Side-chain preferences of a minibinder directed at ClpS

The target was ClpS from Planctomycetota, an adapter protein of the ATP-dependent Clp protease. Its binding site was a largely helical surface on which hydrophobic side chains lay among polar and acidic ones.

Target sequence, possibly a single domain: MWHPEIDETPLRAPLWLSYPDPPGEDPSPEIDRESSVALDEELEKLWKVVVWNDPVNLMSYVVYVLQRLFGYSLEEATELMLEVHNDGKSIVKITEQERGERYVTRLHSYGLQATMEKDN

Starting minibinder, 78 residues: SLSPEEELEALLEFNRYIVGSEPKMEAYIRRKGRETGDEAKMERALRVLEAFKEQTRRAYERRKAELLEMIERARRAQ

The predicted pose of the binder on its target:
Amino acid sequence: MWHPEIDETPLRAPLWLSYPDPPGEDPSPEIDRESSVALDEELEKLWKVVVWNDPVNLMSYVVYVLQRLFGYSLEEATELMLEVHNDGKSIVKITEQERGERYVTRLHSYGLQATMEKDN
Amino acid sequence: SLSPEEELEALLEFNRYIVGSEPKMEAYIRRKGRETGDEAKMERALRVLEAFKEQTRRAYERRKAELLEMIERARRAQ
């Protein structure tokens, strides 16, 4: 369903200027190399950051936010945007819980609908 | 929150980014359509992009006009 007339557009600049620190996208590098069981346990701690389709948000704005927040190429951000539109949602990042929470908070500050869920 | 002047500056910057990015997004969608052979998916993506380009332009022009009016009023009040 399309809602072309919205007073509160995602183009309101203050939302995307107010976040203090875009992360440089940096997964936790400390890999426990002593055990494959420890690796399996670390993988079970990962969370999916999910962006949901929202009729209010402009898809070109979604691309902009993904590039700015995650440093993705325009090509990758475009693919993720199309997934949001076509599938209703897209997993835009997989990361540890604390970093995922920060990403969700920042996505909310841009006005996007985002959640996180455990990976697996 | 930002002042109207700060918000206008950010809005102008976003518009430059979007105007420059939209042709590249279209080119990418067409390239992927050729590479995958999925022309139906490509055509749907192009229609989505065109619809959102127009919506983006209208939203931008509306908000820009609102911010300019706010700034002008504030300057008249001194």

The binder's first helix ran from target Ser60 and Tyr64 past Leu74 to Glu75 and Glu79, while its second lay against target Leu82, His85, Met59 and Leu58. All structures and effects on binding described here were computed, and none was measured. Each variant was made from, and compared with, the best design so far, termed the reference.

1. I18Y replaced a first-helix isoleucine that rested against target Ser60. Predicted affinity fell, and the variant could not be placed reliably on the target. The space beside the serine may have been too confined for a large, polar-tipped ring.

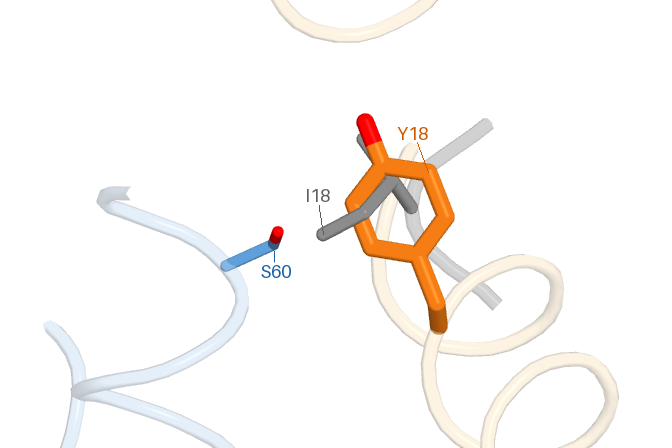
I18Y beside target Ser60, with the old side chain in gray, the new one in orange and the target in blue. Throughout, dashed lines are the polar contacts of just the one model drawn; only those that persist from model to model count as bonds in the text.

2. F14D removed a first-helix ring lying against target Leu11, Tyr61 and Tyr64, and Q55R changed a second-helix glutamine touching target Leu58. By the model, this variant was less likely to bind. Its binding mode was uncertain. A carboxylate among hydrophobic groups was a plausible liability, although the arginine may also have contributed.

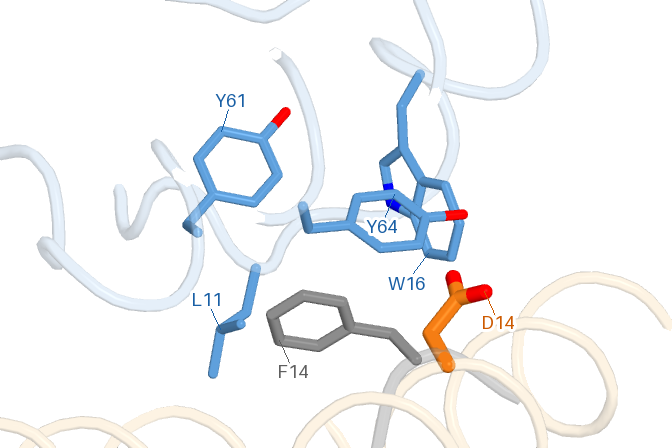
F14D, overlaid on the earlier pose, with target Leu11, Trp16, Tyr61 and Tyr64.

3. Y17V and E22Y altered the first helix, where Tyr17 contacted target Tyr64 and hydrogen-bonded to Gln67, and Glu22 grazed target Ser60. Predicted affinity declined, and no dependable complex emerged. Valine lacks tyrosine's reach and hydroxyl, which may have mattered, but the two effects were not separated.

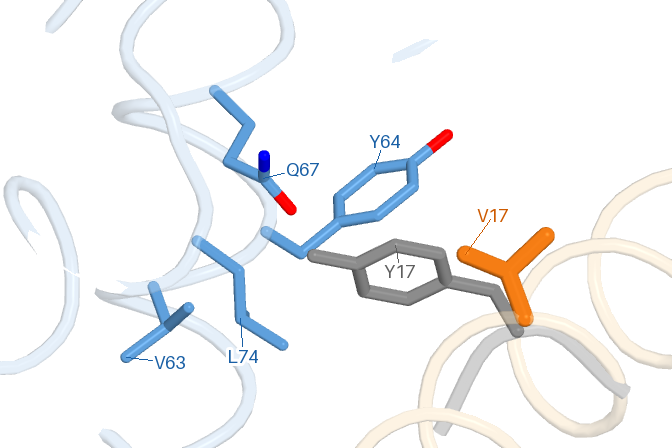
Y17V, overlaid on the earlier pose, with target Val63, Tyr64, Gln67 and Leu74.

4. A45N and E54R lay in the second helix, where Ala45 touched target Leu82 and Glu54 had no lasting partner. Predicted affinity rose sharply, and the variant became the reference. Asn45 kept the Leu82 contact and hydrogen-bonded to target Asn86, while a shift in pose brought binder Ile29 onto Leu82. Pairing of the two amides was an attractive explanation, though Arg54, still without a steady contact, could have helped indirectly.

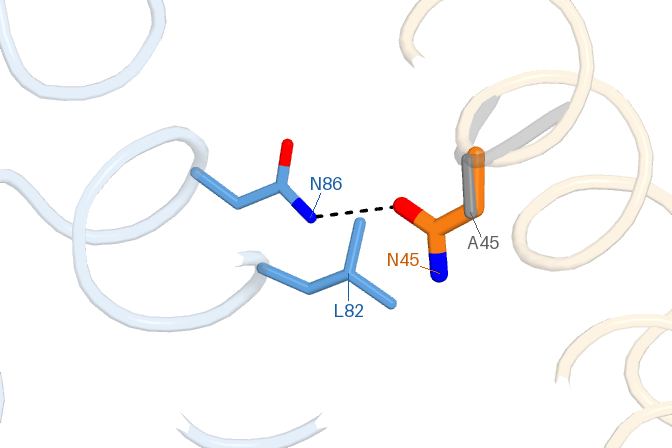
A45N with target Leu82 and Asn86, the old binder overlaid on the new pose.

5. K24F replaced a first-helix lysine lying against target Leu74. The model judged binding more likely, and the substitution was carried forward. The ring itself only brushed Leu74, so local packing did not explain the gain. An accompanying shift may have done so: binder Phe52 exchanged target His85 for Ser60, and binder Ala59 reached target Leu58.

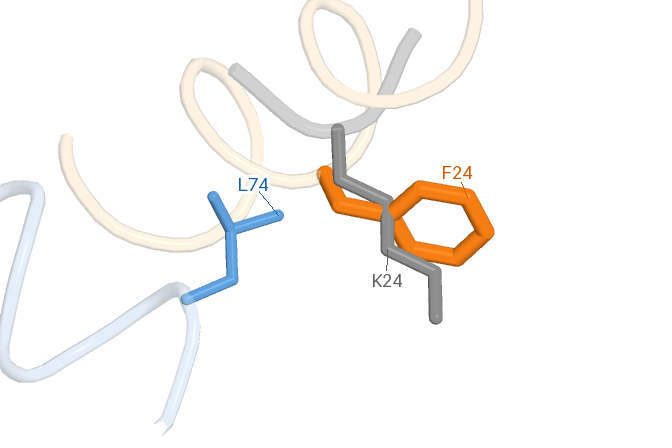
K24F beside target Leu74.

6. R31E reversed a first-helix charge that formed a salt bridge with target Glu75, and V48A shortened a second-helix valine contacting target Leu82 and His85. Predicted affinity fell steeply. In the rearranged complex, Glu31 had no stable partner and Ala48 retained only His85. Both the lost charge pairing and the thinner packing were plausible causes.

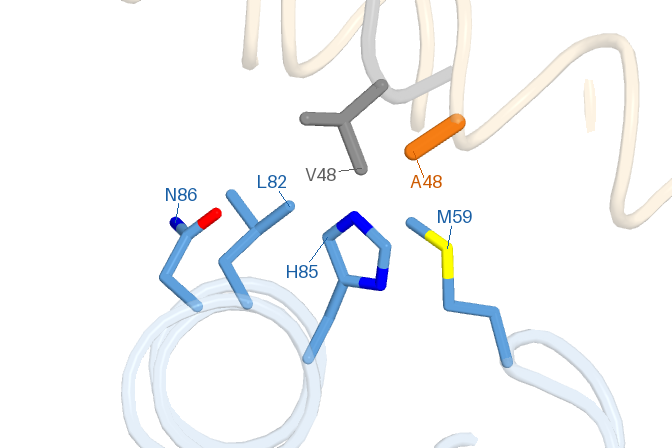
V48A with target Met59, Leu82, His85 and Asn86.

7. L2P changed a leucine in the binder's N-terminal loop that had no persistent contact in the reference, while V48A again trimmed the valine on target Leu82 and His85. Predicted affinity fell. Pro2 skimmed target Ser18, Ala48 again lost Leu82, and binder Thr56 no longer packed against target Ser60. The shared decline suggested that the valine's bulk was useful, and the steeper fall in variant 6 hinted at an added cost from charge reversal.

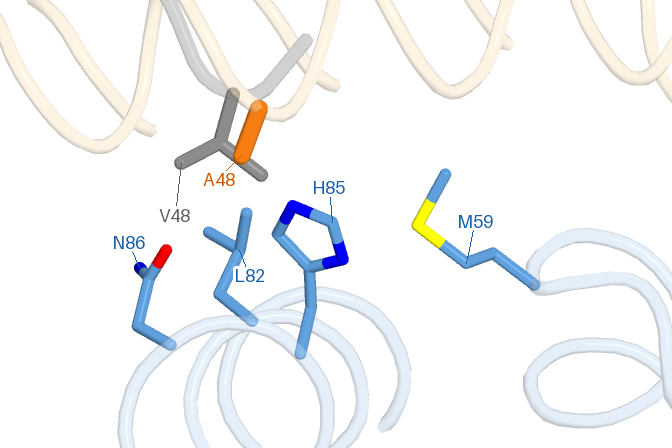
V48A amid target Met59, Leu82, His85 and Asn86.

8. L2T altered the same free loop position, and M25L replaced a first-helix methionine spanning target Leu74 and Thr78. The variant was much less likely to bind, by the model, and had no well-defined placement. Branched leucine may have fitted poorly where flexible methionine had lain, although an effect of Thr2 was not excluded.

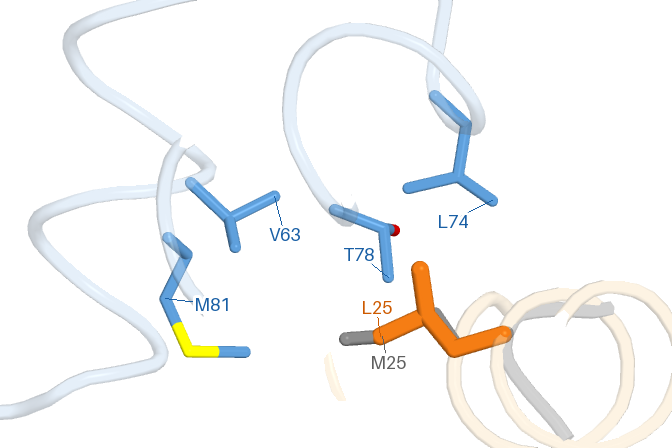
M25L, overlaid on the earlier pose, with target Val63, Leu74, Thr78 and Met81.

9. N45L alone replaced the asparagine that touched target Leu82 and hydrogen-bonded to Asn86. Predicted affinity dropped sharply, leaving no trustworthy pose. Because leucine is similar in size but its side chain cannot form hydrogen bonds, the result pointed to the amide as the valuable feature.

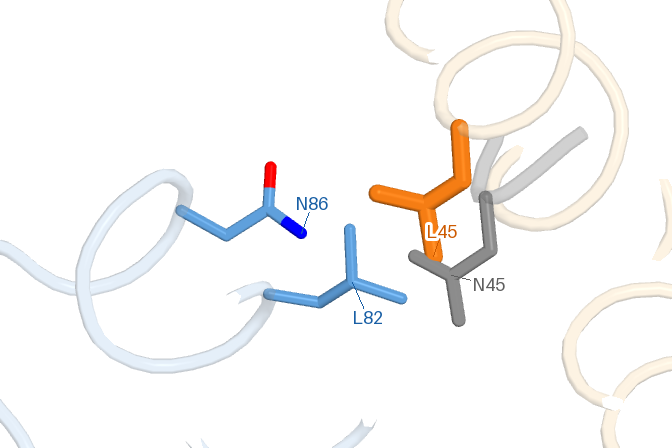
N45L beside target Leu82 and Asn86.

10. Y28M and F52R each removed an aromatic ring. Binder Tyr28 had covered target Glu75, Thr78 and Glu79, hydrogen-bonding to the last, and Phe52 had sat against target Met59, Ser60 and Met81. Modelled binding became far less likely, with no reliable complex. Charge beside the methionines was probably unfavorable, as was losing the tyrosine's bond, but their shares were unknown.

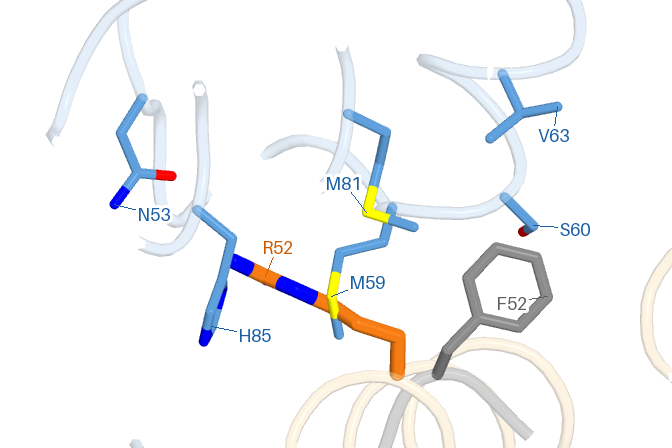
F52R, overlaid on the earlier pose, with target Asn53, Met59, Ser60, Val63, Met81 and His85.

11. E7Q neutralized a first-helix glutamate that scarcely reached target Leu11, and R62A removed a second-helix arginine with no regular partner. Predicted affinity was essentially unchanged, and the reference was retained. The pose moved, leaving Gln7 in glancing contact with target Leu17 and Ala62 unengaged, consistent with both positions being peripheral.

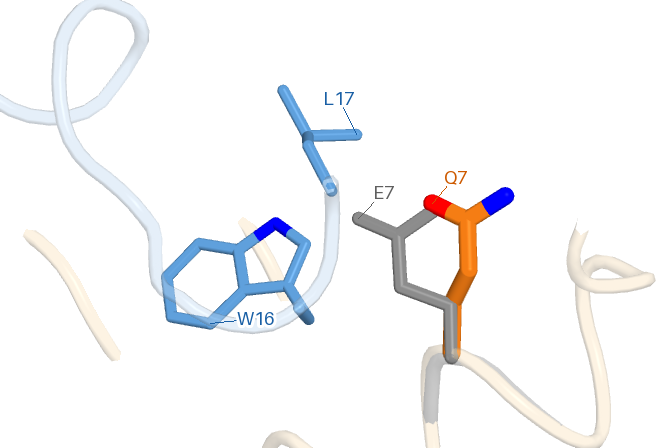
E7Q with target Trp16 and Leu17, the old binder overlaid on the new pose.

12. I18Q replaced the isoleucine on target Ser60, and R44N a second-helix arginine at the edge of target Asn86. Predicted affinity fell markedly. Yet Gln18 still met Ser60, Asn44 hydrogen-bonded to Asn86, and binder Phe14 gained target Trp16 as the pose shifted. These contacts did not explain the loss, although variant 1 had also suggested a preference for isoleucine at position 18.

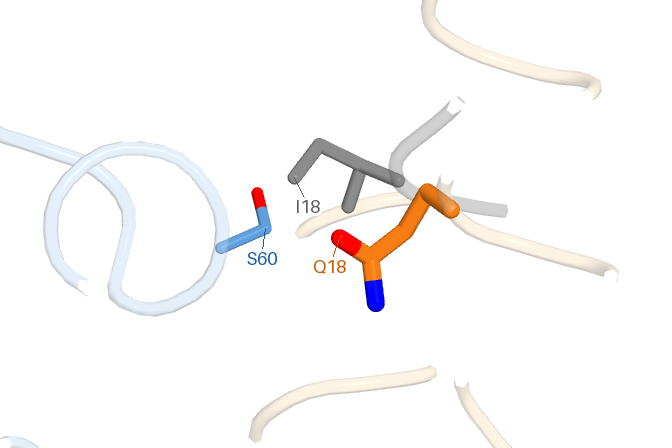
I18Q beside target Ser60.

13. L2Y changed the unengaged loop leucine, and F24M the ring that lightly touched target Leu74. The model rated this variant less likely to bind. Tyr2 lay against target Leu17 and Ser18, hydrogen-bonding to the latter, and Met24 settled on Leu74. However, binder Val48 and Ala59 lost target Leu82 and Leu58, respectively, and binder Phe52 moved from Ser60 back to His85. Reseating of the second helix may have outweighed the local gains.

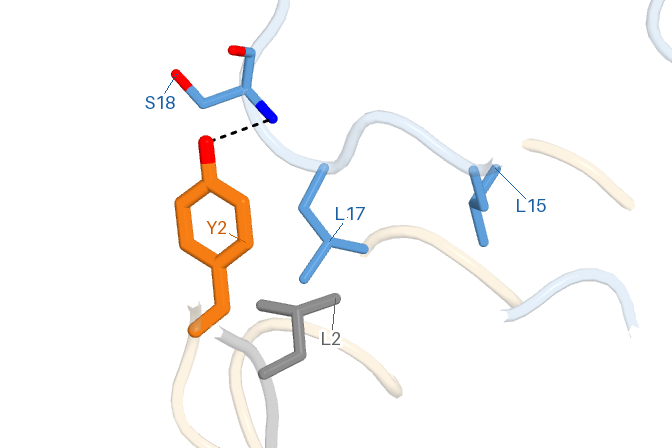
L2Y with target Leu15, Leu17 and Ser18.

14. A59P replaced a second-helix alanine resting on target Leu58. A large fall in predicted affinity followed. Pro59 made only marginal contact with Leu58 and, lacking a backbone amide hydrogen, probably also strained the helix.

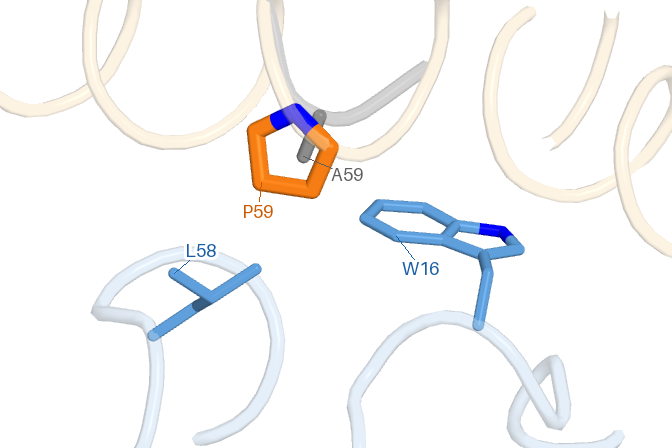
A59P with target Trp16 and Leu58, the old binder overlaid on the new pose.

15. T56I replaced a second-helix threonine that both touched and hydrogen-bonded to target Ser60. Binding became much less likely in the model. Ile56 contacted target Leu58 instead, binder Phe14 and Phe52 also left Ser60, and binder Val48 lost target Leu82. The hydrogen bond may therefore have helped hold both helices in register.

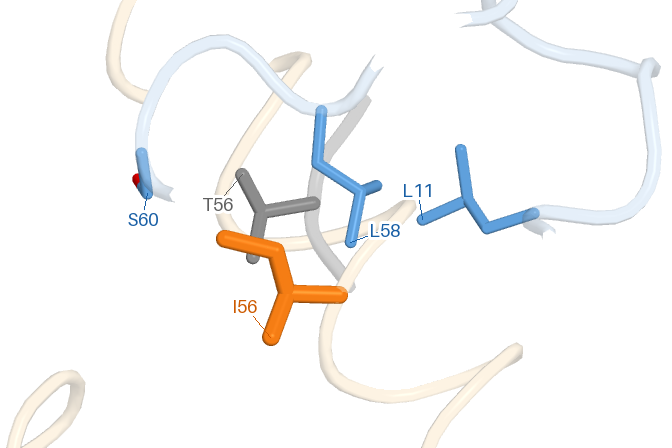
T56I with target Leu11, Leu58 and Ser60.

16. L2F replaced the free loop leucine, and T56H the threonine bonded to target Ser60. Predicted affinity rose, and both substitutions entered the reference. In an adjusted pose, Phe2 lay against target Leu17 and Ser18, while His56 preserved the packing and hydrogen bond with Ser60 that isoleucine had lost. Added loop contact alongside an intact polar anchor could explain the gain, but neither substitution was tested alone.

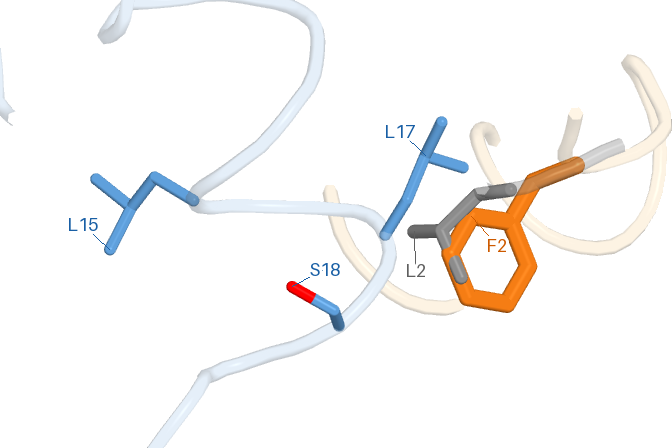
L2F with target Leu15, Leu17 and Ser18.

17. E6A removed a first-helix glutamate that grazed target Leu17, and V48E replaced the valine against target Leu82 and His85. Predicted affinity fell greatly, and the binder's placement became uncertain. Burying a carboxylate against leucine seemed the likelier cause, though it was not isolated.

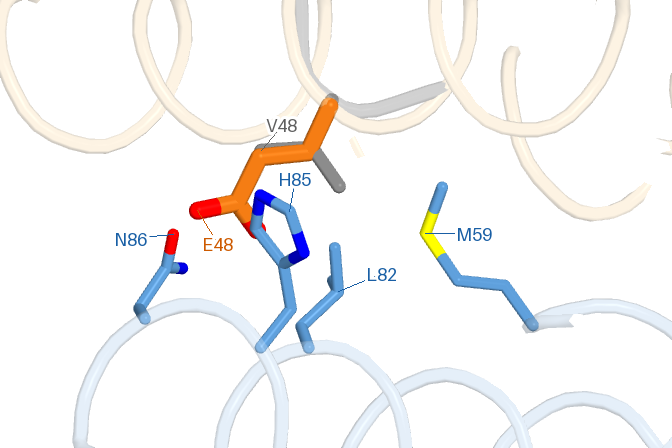
V48E, overlaid on the earlier pose, with target Met59, Leu82, His85 and Asn86.

18. E6D shortened the glutamate near target Leu17, while N45L removed the amide engaging target Leu82 and Asn86. By the model, the variant was far less likely to bind. Asp6 had no consistent contact, and Leu45 kept Leu82 without bonding to Asn86. Together with variant 9, this suggested that packing could not replace the hydrogen bond.

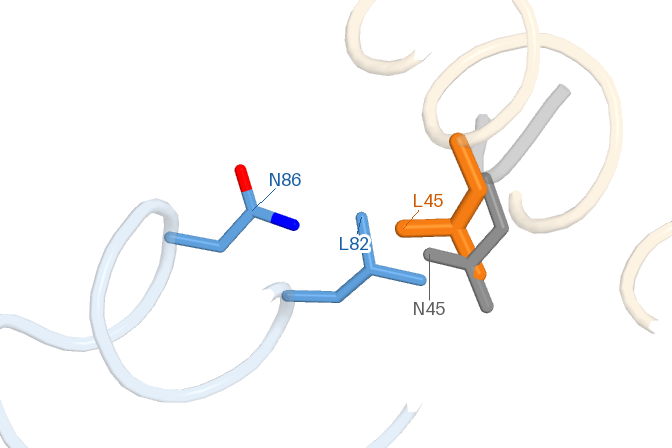
N45L with target Leu82 and Asn86.

19. A10M enlarged a first-helix alanine against target Trp16, and N45S shortened the asparagine contacting target Leu82 and Asn86. Predicted affinity fell substantially. As the pose changed, Met10 found no stable partner and Ser45 retained only Leu82. Serine was perhaps too short to reach Asn86, and methionine too large to sit beside the tryptophan; either could have accounted for the loss.

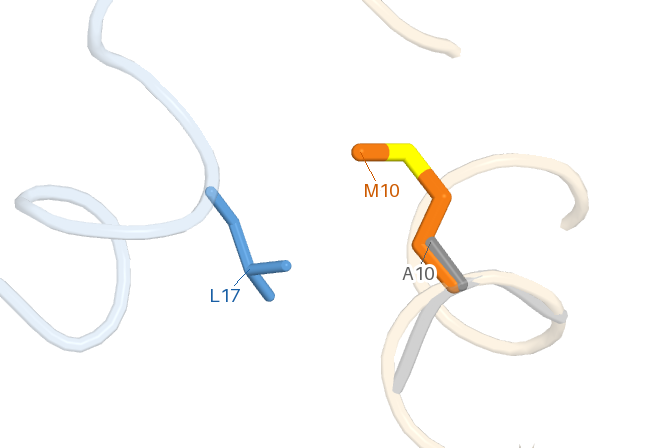
A10M with target Leu17, the old binder overlaid on the new pose.

The best design overall was variant 16, which carried L2F, K24F, A45N, E54R and T56H and had a far higher predicted affinity than the starting design.

Its sequence: SFSPEEELEALLEFNRYIVGSEPFMEAYIRRKGRETGDEAKMERNLRVLEAFKRQHRRAYERRKAELLEMIERARRAQ

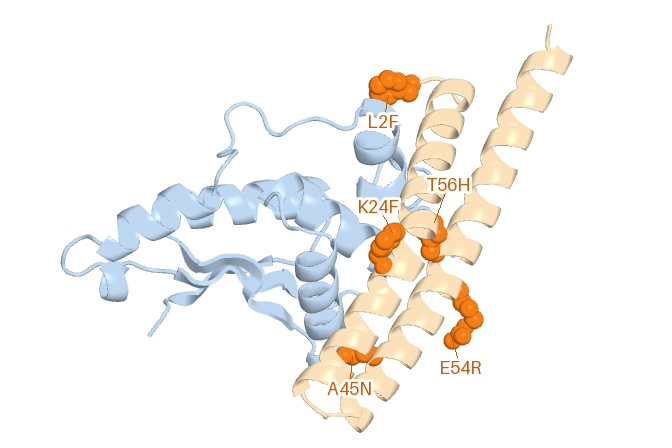
The final complex, with the target in pale blue, the binder in pale orange and side chains differing from the start as orange spheres.

The predictions favored hydrophobic packing held in place by specific polar contacts. The clearest requirements lay on the binder's second helix: asparagine at 45 to pair with target Asn86, and a hydrogen-bonding residue at 56, histidine or threonine, for target Ser60. Around them, the preferred design placed valine at 48 against target Leu82 and His85, phenylalanine at 52 against target Met59 and Met81, and alanine at 59 against target Leu58.

On the first helix, single substitutions favored isoleucine over tyrosine at 18 and phenylalanine over lysine at 24. Paired substitutions gave more tentative support to binder Ala10 and Phe14 by target Trp16, Tyr17 bonded to target Gln67, Met25 across target Leu74 and Thr78, and Tyr28 and Arg31 facing target Glu79 and Glu75. The same caution applied to loop Phe2 against target Leu17 and Ser18.

The predictions disfavored aliphatic replacements at binder positions 45 and 56, proline at 59, and variants that put charge at 14, 48 or 52 or an acid at 31. Additional contacts did not by themselves raise predicted affinity, and appeared useful only when the rest of the interface stayed well seated.